Engineer: The target is a DUF1488 domain-containing protein from Pseudomonadota: MNSPSGADESPTGSGAAKNAAQWRADIASLVFPVPEHGAICAVHRGAFRTLLGAEPVPEACLSYFERHADSLRAAARAKILRKGIPVGTNLHLTSRDIARKLLEADQIECGER

The starting design is a 73-residue minibinder: MTFEELRKKYIDEVSDLWIEINDMESPLIDAVDDYYPSFIDDILAAKTIEELESIYDEYMSNLKDYRKAIKAE

How does it sit?

Analyst: All structures and outcomes here come from computation, with no experimental measurement. The binder docks through helices 2 and 3. On helix 2, Asp34, Asp41 and Asp42 form salt bridges with target Lys79, Lys83 and Arg96. On helix 3, Glu58 lies against target Gly46, Ala47 and Thr94, while Asp65 pairs with target Arg45. Each trial is compared with the best design so far, the reference.

Engineer: The first replacement is Asp34Thr. Besides its salt bridge, the aspartate touches target Ile85 and Leu91 and hydrogen-bonds to His92. What happens?

Analyst: It is predicted to be helpful and becomes the reference. Thr34 hydrogen-bonds to the backbone of target Asn90, and binder Asn62 and Tyr66 gain contacts with target His92. A small neutral side chain may let that histidine settle against helix 3.

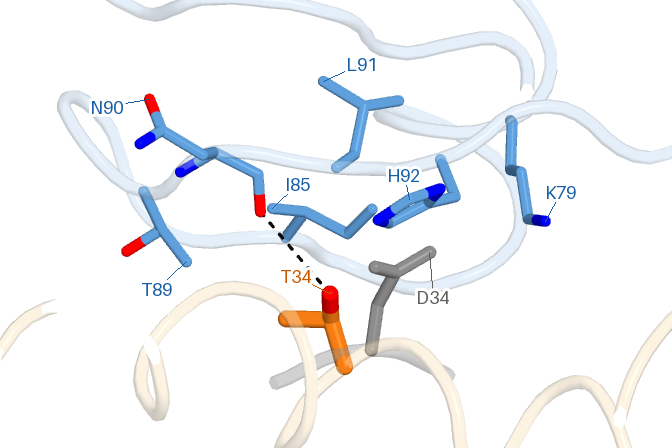
Asp34Thr near target Lys79, Asn90 and His92, with the old side chain gray, the new one orange and target residues blue. These views use one predicted model apiece and draw its polar contacts as dashes; the text follows the consensus of the predictions, so the two can differ.

Engineer: What about Ala69Leu, on helix 3, where alanine grazes target Asp26 and Ile27?

Analyst: It is computed to be strongly unfavorable. No reliable pose emerges, perhaps because leucine is too bulky beside that target loop.

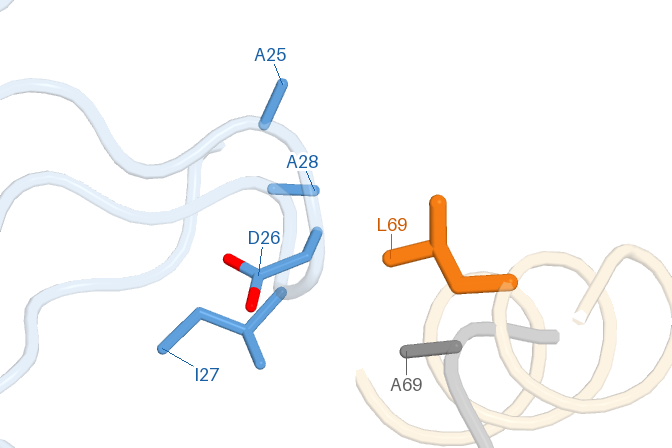
Ala69Leu beside target Asp26 and Ile27.

Engineer: And Glu58Gln? The glutamate rests on target Gly46, Ala47 and Thr94 and hydrogen-bonds to the side chain and backbone of Ser95.

Analyst: This is expected to be a much weaker binder, and its placement is uncertain. Glutamine is similar in size but neutral, which suggests that the site around target Ser95 prefers a charged hydrogen-bond acceptor.

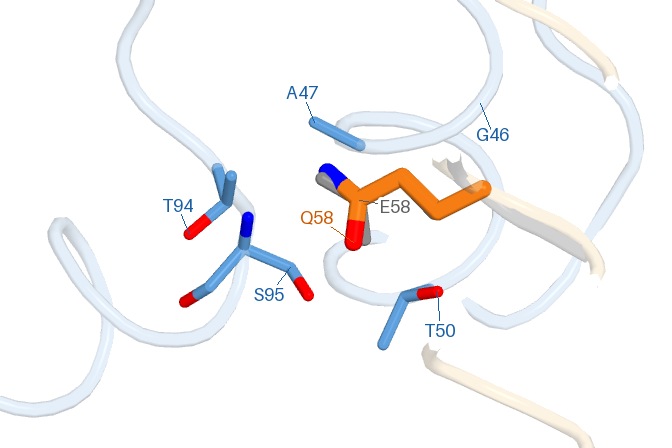
Glu58Gln laid onto the earlier pose, near target Gly46, Thr94 and Ser95.

Engineer: Tyr35Ser removes a helix 2 ring that leans on target His92. How does it fare?

Analyst: It is predicted to be very harmful, leaving no dependable docking. Serine is probably too small to cover the histidine.

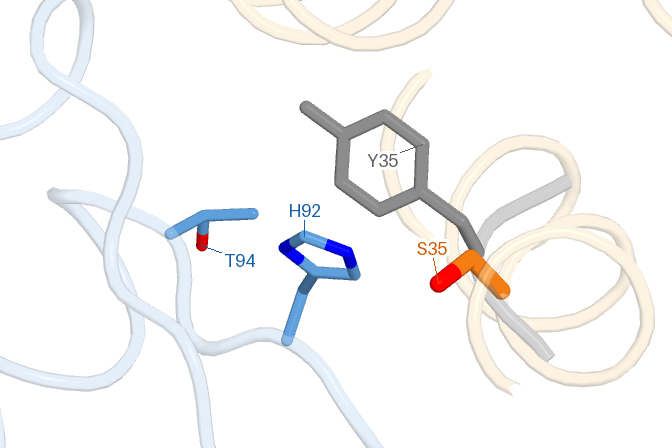
Tyr35Ser with target His92 and Thr94.

Engineer: What if Glu58Ile puts a hydrophobic residue where glutamate bonds to target Ser95?

Analyst: The result is far inferior by the score. The binder adopts another pose, in which Ile58 has no consistent contact. Its side chain cannot hydrogen-bond, so an anchor is probably lost.

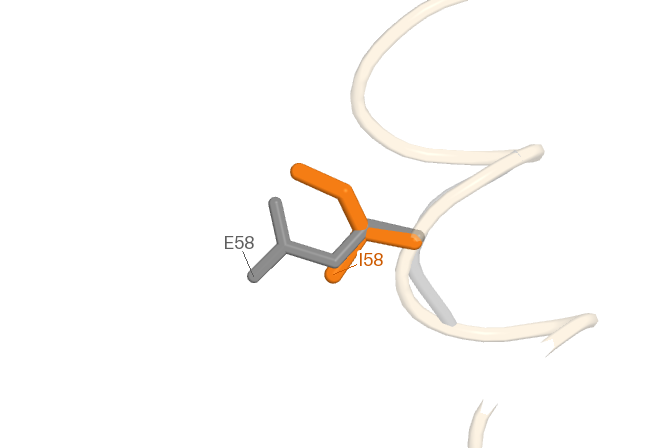
Glu58Ile, with the old binder laid onto the new pose and no target residue near enough to draw.

Engineer: Ile55Met/Glu58Asp changes the helix 3 residues that meet target Arg96 and Ser95, respectively. What follows?

Analyst: The pair is predicted to be highly deleterious, with no trustworthy pose. Aspartate keeps the charge but may fall short of target Ser95, although methionine could also contribute.

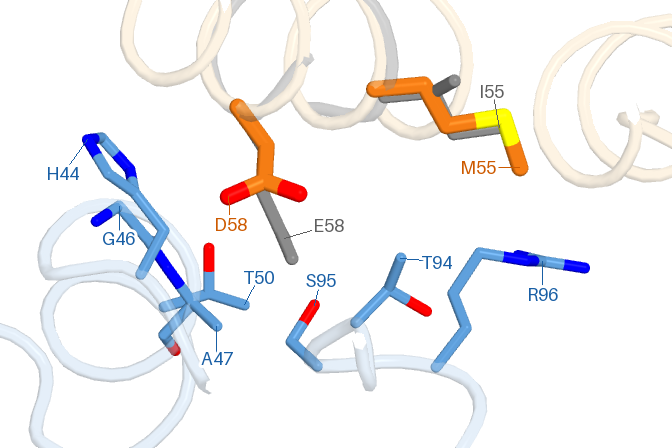
Ile55Met/Glu58Asp laid onto the earlier pose, near target Ser95 and Arg96.

Engineer: Consider Ser54Leu/Asn62Gln, on the same helix. Ser54 brushes target Thr50, while Asn62 touches target His44 and hydrogen-bonds to His92.

Analyst: Together they are computed to be strongly unfavorable. Leu54 finds no lasting partner, and Gln62 stays against target His44 but loses the bond to His92. The longer amide may be misaligned, but this trial cannot separate the replacements.

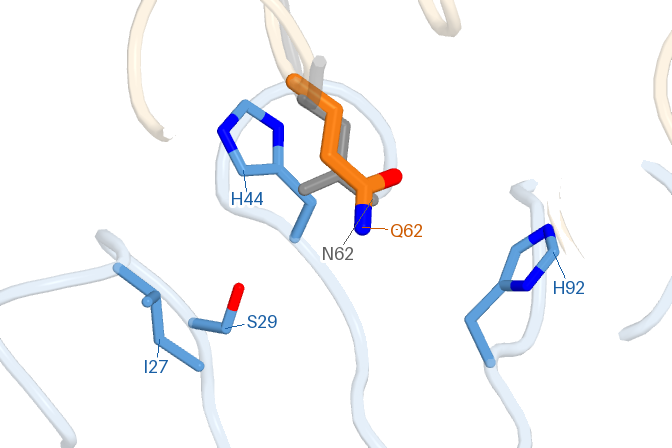
Asn62Gln near target His44 and His92.

Engineer: Glu58Gly removes the side chain lying between target Gly46 and Ser95. What does that do?

Analyst: A much weaker binder is expected, and the docking is unresolved. Glycine gives up the carboxylate and its packing, and may loosen the helix too.

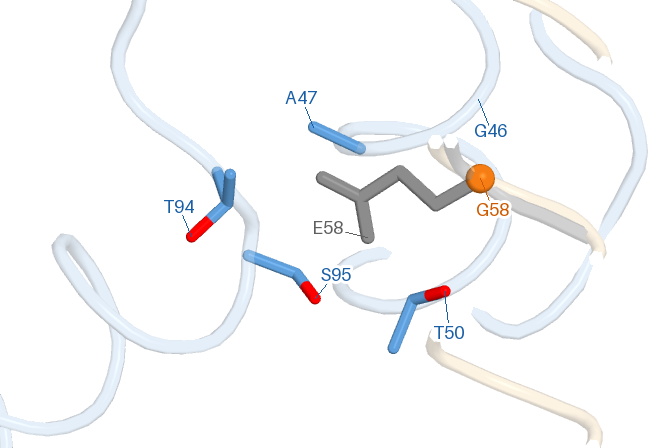
Glu58Gly laid onto the earlier pose, near target Gly46, Ala47 and Ser95.

Engineer: How about Ile55Leu/Ala69Val? The isoleucine rests on target Arg96, and the alanine lightly touches target Asp26 and Ile27.

Analyst: That combination is predicted to be very harmful and yields no convincing pose. Valine may crowd the loop, as suspected for leucine there, or the altered branching at binder position 55 may fit poorly.

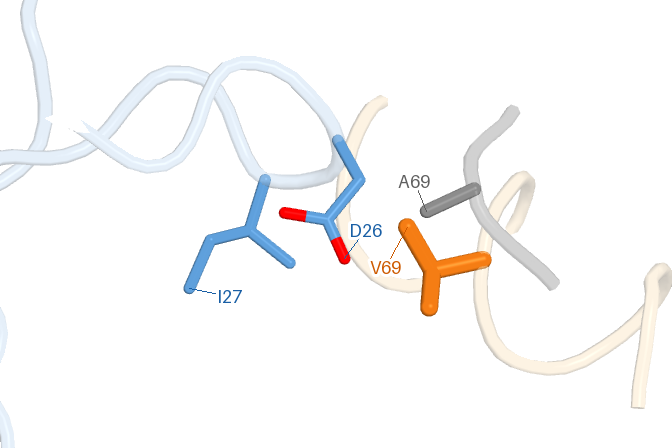
Ala69Val beside target Asp26 and Ile27.

Engineer: Tyr66Leu replaces a helix 3 tyrosine that contacts target Ile27 and His92 and hydrogen-bonds to the latter. How does it compare?

Analyst: By the score, it is far inferior. Leu66 only skims target Ile27. Binder Asn62 loses its bond to target His92, and binder Asp65 its packing against target His44. New contacts from binder Asp30 and Thr34 to target Asn90 and Leu91 do not compensate. The tyrosine seems to support its neighbors' contacts as well as its own.

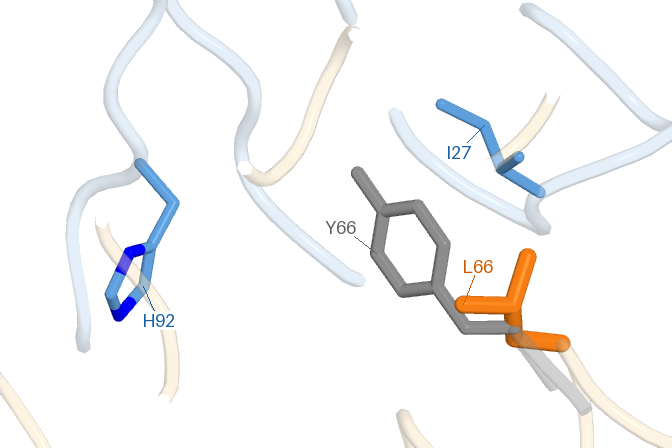
Tyr66Leu with target Ile27 and His92.

Engineer: And Ser54Ala/Asp65Asn? Ser54 just reaches target Thr50. Asp65 touches target Ala28, hydrogen-bonds to His44 and pairs with Arg45.

Analyst: This pair is predicted to be highly deleterious, and the binder cannot be placed reliably. Losing the salt bridge is a plausible cause, though neither replacement is tried alone.

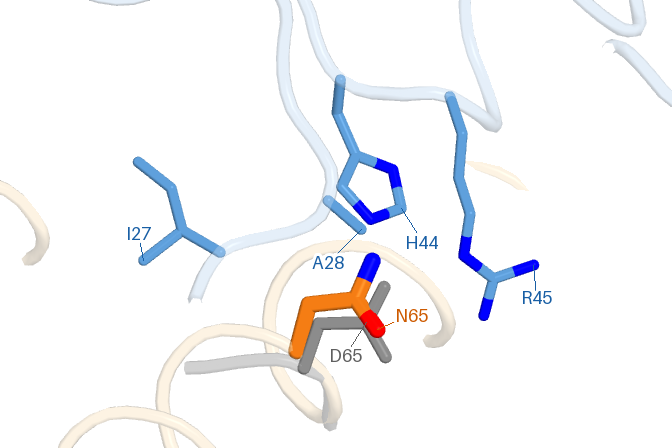
Asp65Asn laid onto the earlier pose, near target His44 and Arg45.

Engineer: Tyr35Leu/Glu58Gln alters the ring against target His92 and the acid at target Ser95. What is the outcome?

Analyst: It is computed to be strongly unfavorable. The pose changes, and neither new residue keeps a contact. Glu58Gln alone is already very harmful in the predictions, so this says little about Leu35.

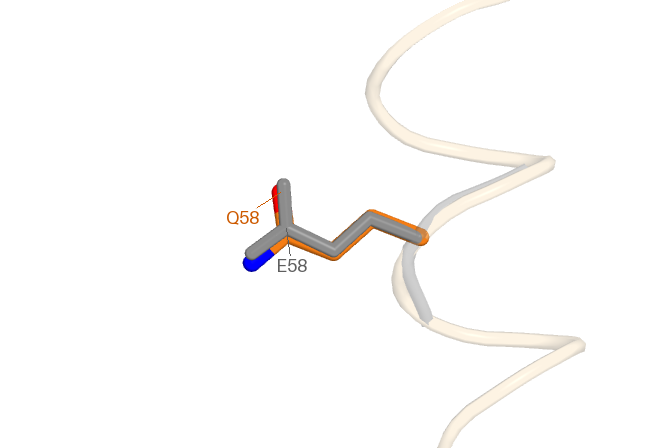
Glu58Gln, with the old binder laid onto the new pose and no target residue near enough to draw.

Engineer: What about Ile55Lys, where isoleucine lies along target Arg96?

Analyst: It is expected to be a far weaker binder, with no well-defined pose. Lysine probably trades useful hydrophobic packing for repulsion from the arginine.

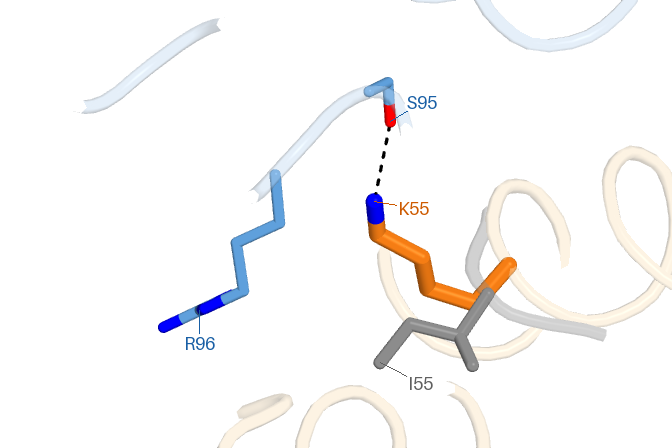
Ile55Lys near target Ser95 and Arg96.

Engineer: Ile55Val/Glu58Asp shortens both the side chain resting on target Arg96 and the one hydrogen-bonded to target Ser95. What is the effect?

Analyst: The combination is computed to be strongly unfavorable, and its binding position is unclear. Each residue keeps its chemistry but loses a carbon, so reach may matter here. Both trials containing Asp58 fare badly, but neither separates it from a replacement at binder position 55.

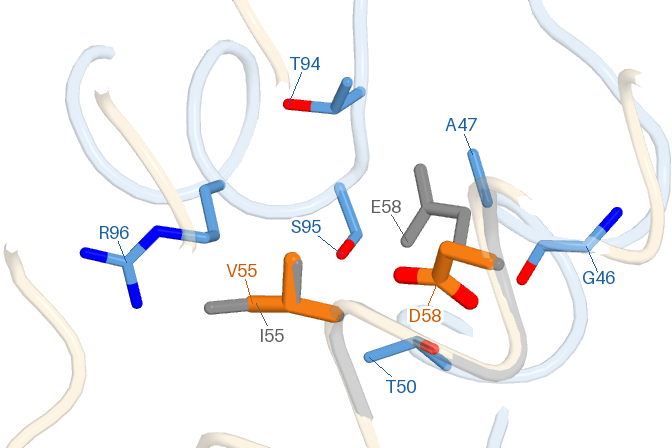
Ile55Val/Glu58Asp laid onto the earlier pose, near target Thr94, Ser95 and Arg96.

Engineer: Ala45Gln changes a helix 2 residue with no regular target contact. Does it matter?

Analyst: It is predicted to be beneficial and joins Thr34 in the reference. Gln45 has no persistent target partner either, so the contacts do not explain the gain.

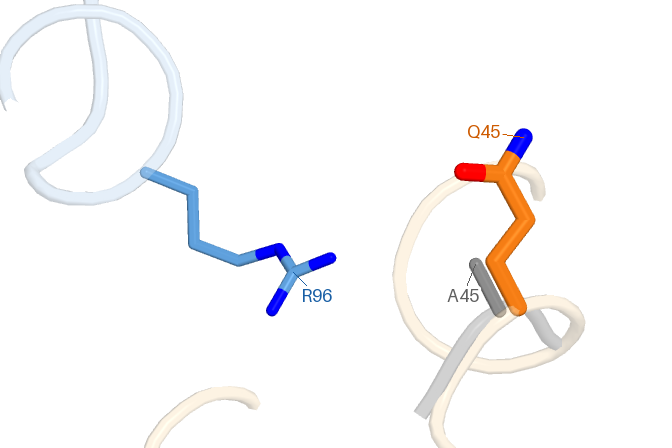
Ala45Gln with target Arg96.

Engineer: And Leu28Val, on helix 2, where leucine grazes target Arg24?

Analyst: It is far inferior by the score. Val28 meets target Ile27 and binder Ala69 meets target Asp26, but binder Asp42 loses its salt bridge to target Arg96. Changes so far apart suggest that the shorter, branched residue alters how the helices sit.

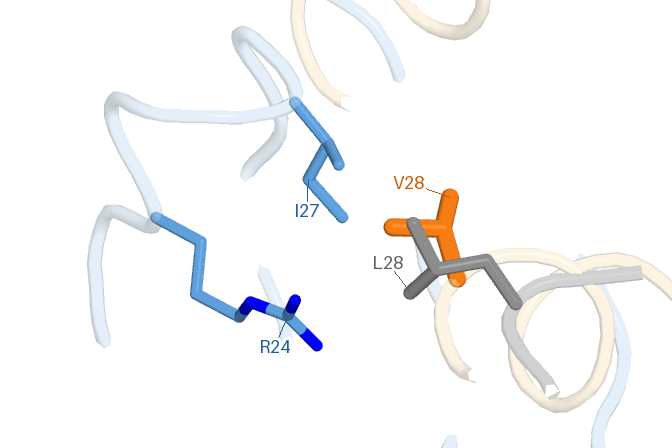
Leu28Val near target Arg24 and Ile27.

Engineer: Gln45Asp puts an acid where glutamine makes no stable target contact. What happens?

Analyst: It is computed to be unfavorable, so Gln45 stays. Asp45 does form a salt bridge with target Arg96, so the contacts do not account for the loss. Aspartate's lower helix propensity might outweigh the new pairing.

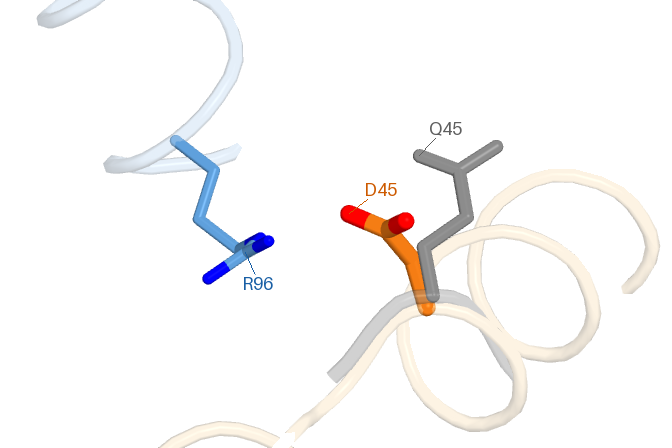
Gln45Asp with target Arg96.

Engineer: What of Ser15Thr/Ala31Asp? Ser15, on helix 1, has no sustained target contact, and Ala31, on helix 2, rests against target Asn90.

Analyst: The pair is predicted to be helpful, and both enter the reference. Asp31 forms a salt bridge with target Arg24 and a hydrogen bond to Asn90, while Thr15 remains unengaged. These polar contacts are the likelier reason, though no trial isolates Asp31.

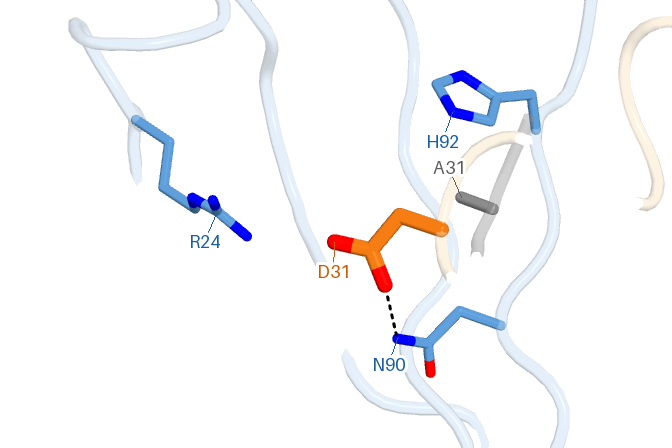
Ala31Asp near target Arg24, Asn90 and His92.

Engineer: Tyr66Phe keeps the ring that touches target Ile27 and His92 but removes the hydroxyl. How does that fare?

Analyst: It is predicted to be very harmful. Phe66 still meets target Ile27 but no longer His92, and binder Thr34 loses its bond to the backbone of target Asn90. Taken with Tyr66Leu, this suggests that the hydroxyl's hydrogen bond to the histidine matters beyond hydrophobic bulk.

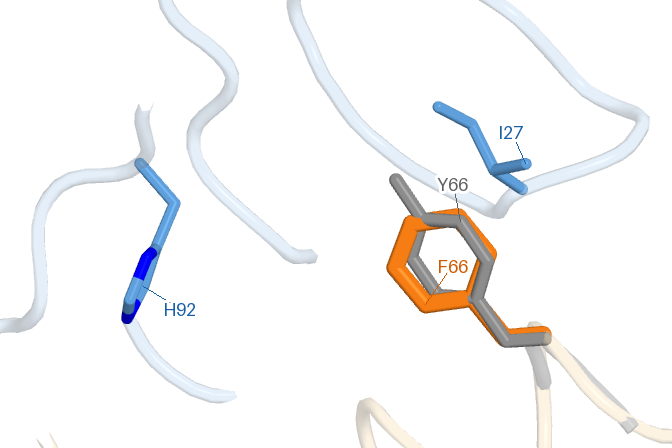
Tyr66Phe with target Ile27 and His92.

Engineer: Which design is best overall?

Analyst: The one carrying Ser15Thr/Ala31Asp/Asp34Thr/Ala45Gln. It is far superior to the start by the score, and its interface is predicted with confidence.

Its sequence is: MTFEELRKKYIDEVTDLWIEINDMESPLIDDVDTYYPSFIDDILQAKTIEELESIYDEYMSNLKDYRKAIKAE

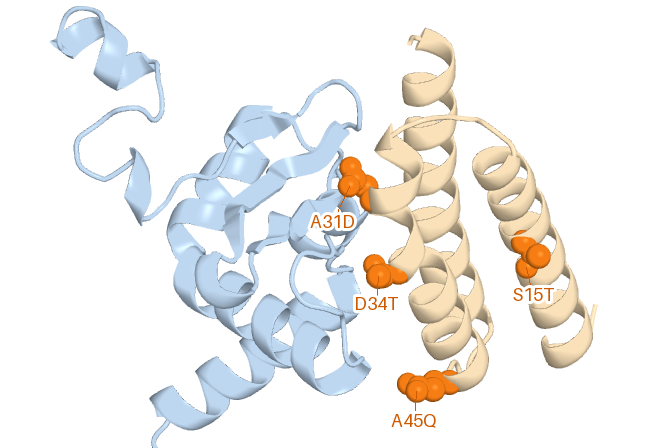
The final complex, with the target pale blue, the binder pale orange and side chains that differ from the start as orange spheres.

Engineer: What does this target want from a binder?

Analyst: The predictions favor precisely placed acids and hydrogen-bonding groups. The clearest case is binder Glu58 at target Ser95, where glutamine, isoleucine and glycine all fare badly. Binder Asp31, Asp41 and Asp65 pair with target Arg24, Lys83 and Arg45, although their individual contributions are not isolated.

Around target His92, the predictions favor tyrosines at binder positions 35 and 66, including the latter's hydroxyl, and probably asparagine at 62. They also prefer binder Thr34 by the backbone of target Asn90, hydrophobic Ile55 against target Arg96, and glutamine at binder position 45.

Within the binder, they argue against a positive charge at 55, bulk at 69, valine at 28 and aspartate at 45, where even a new salt bridge comes with a poorer result.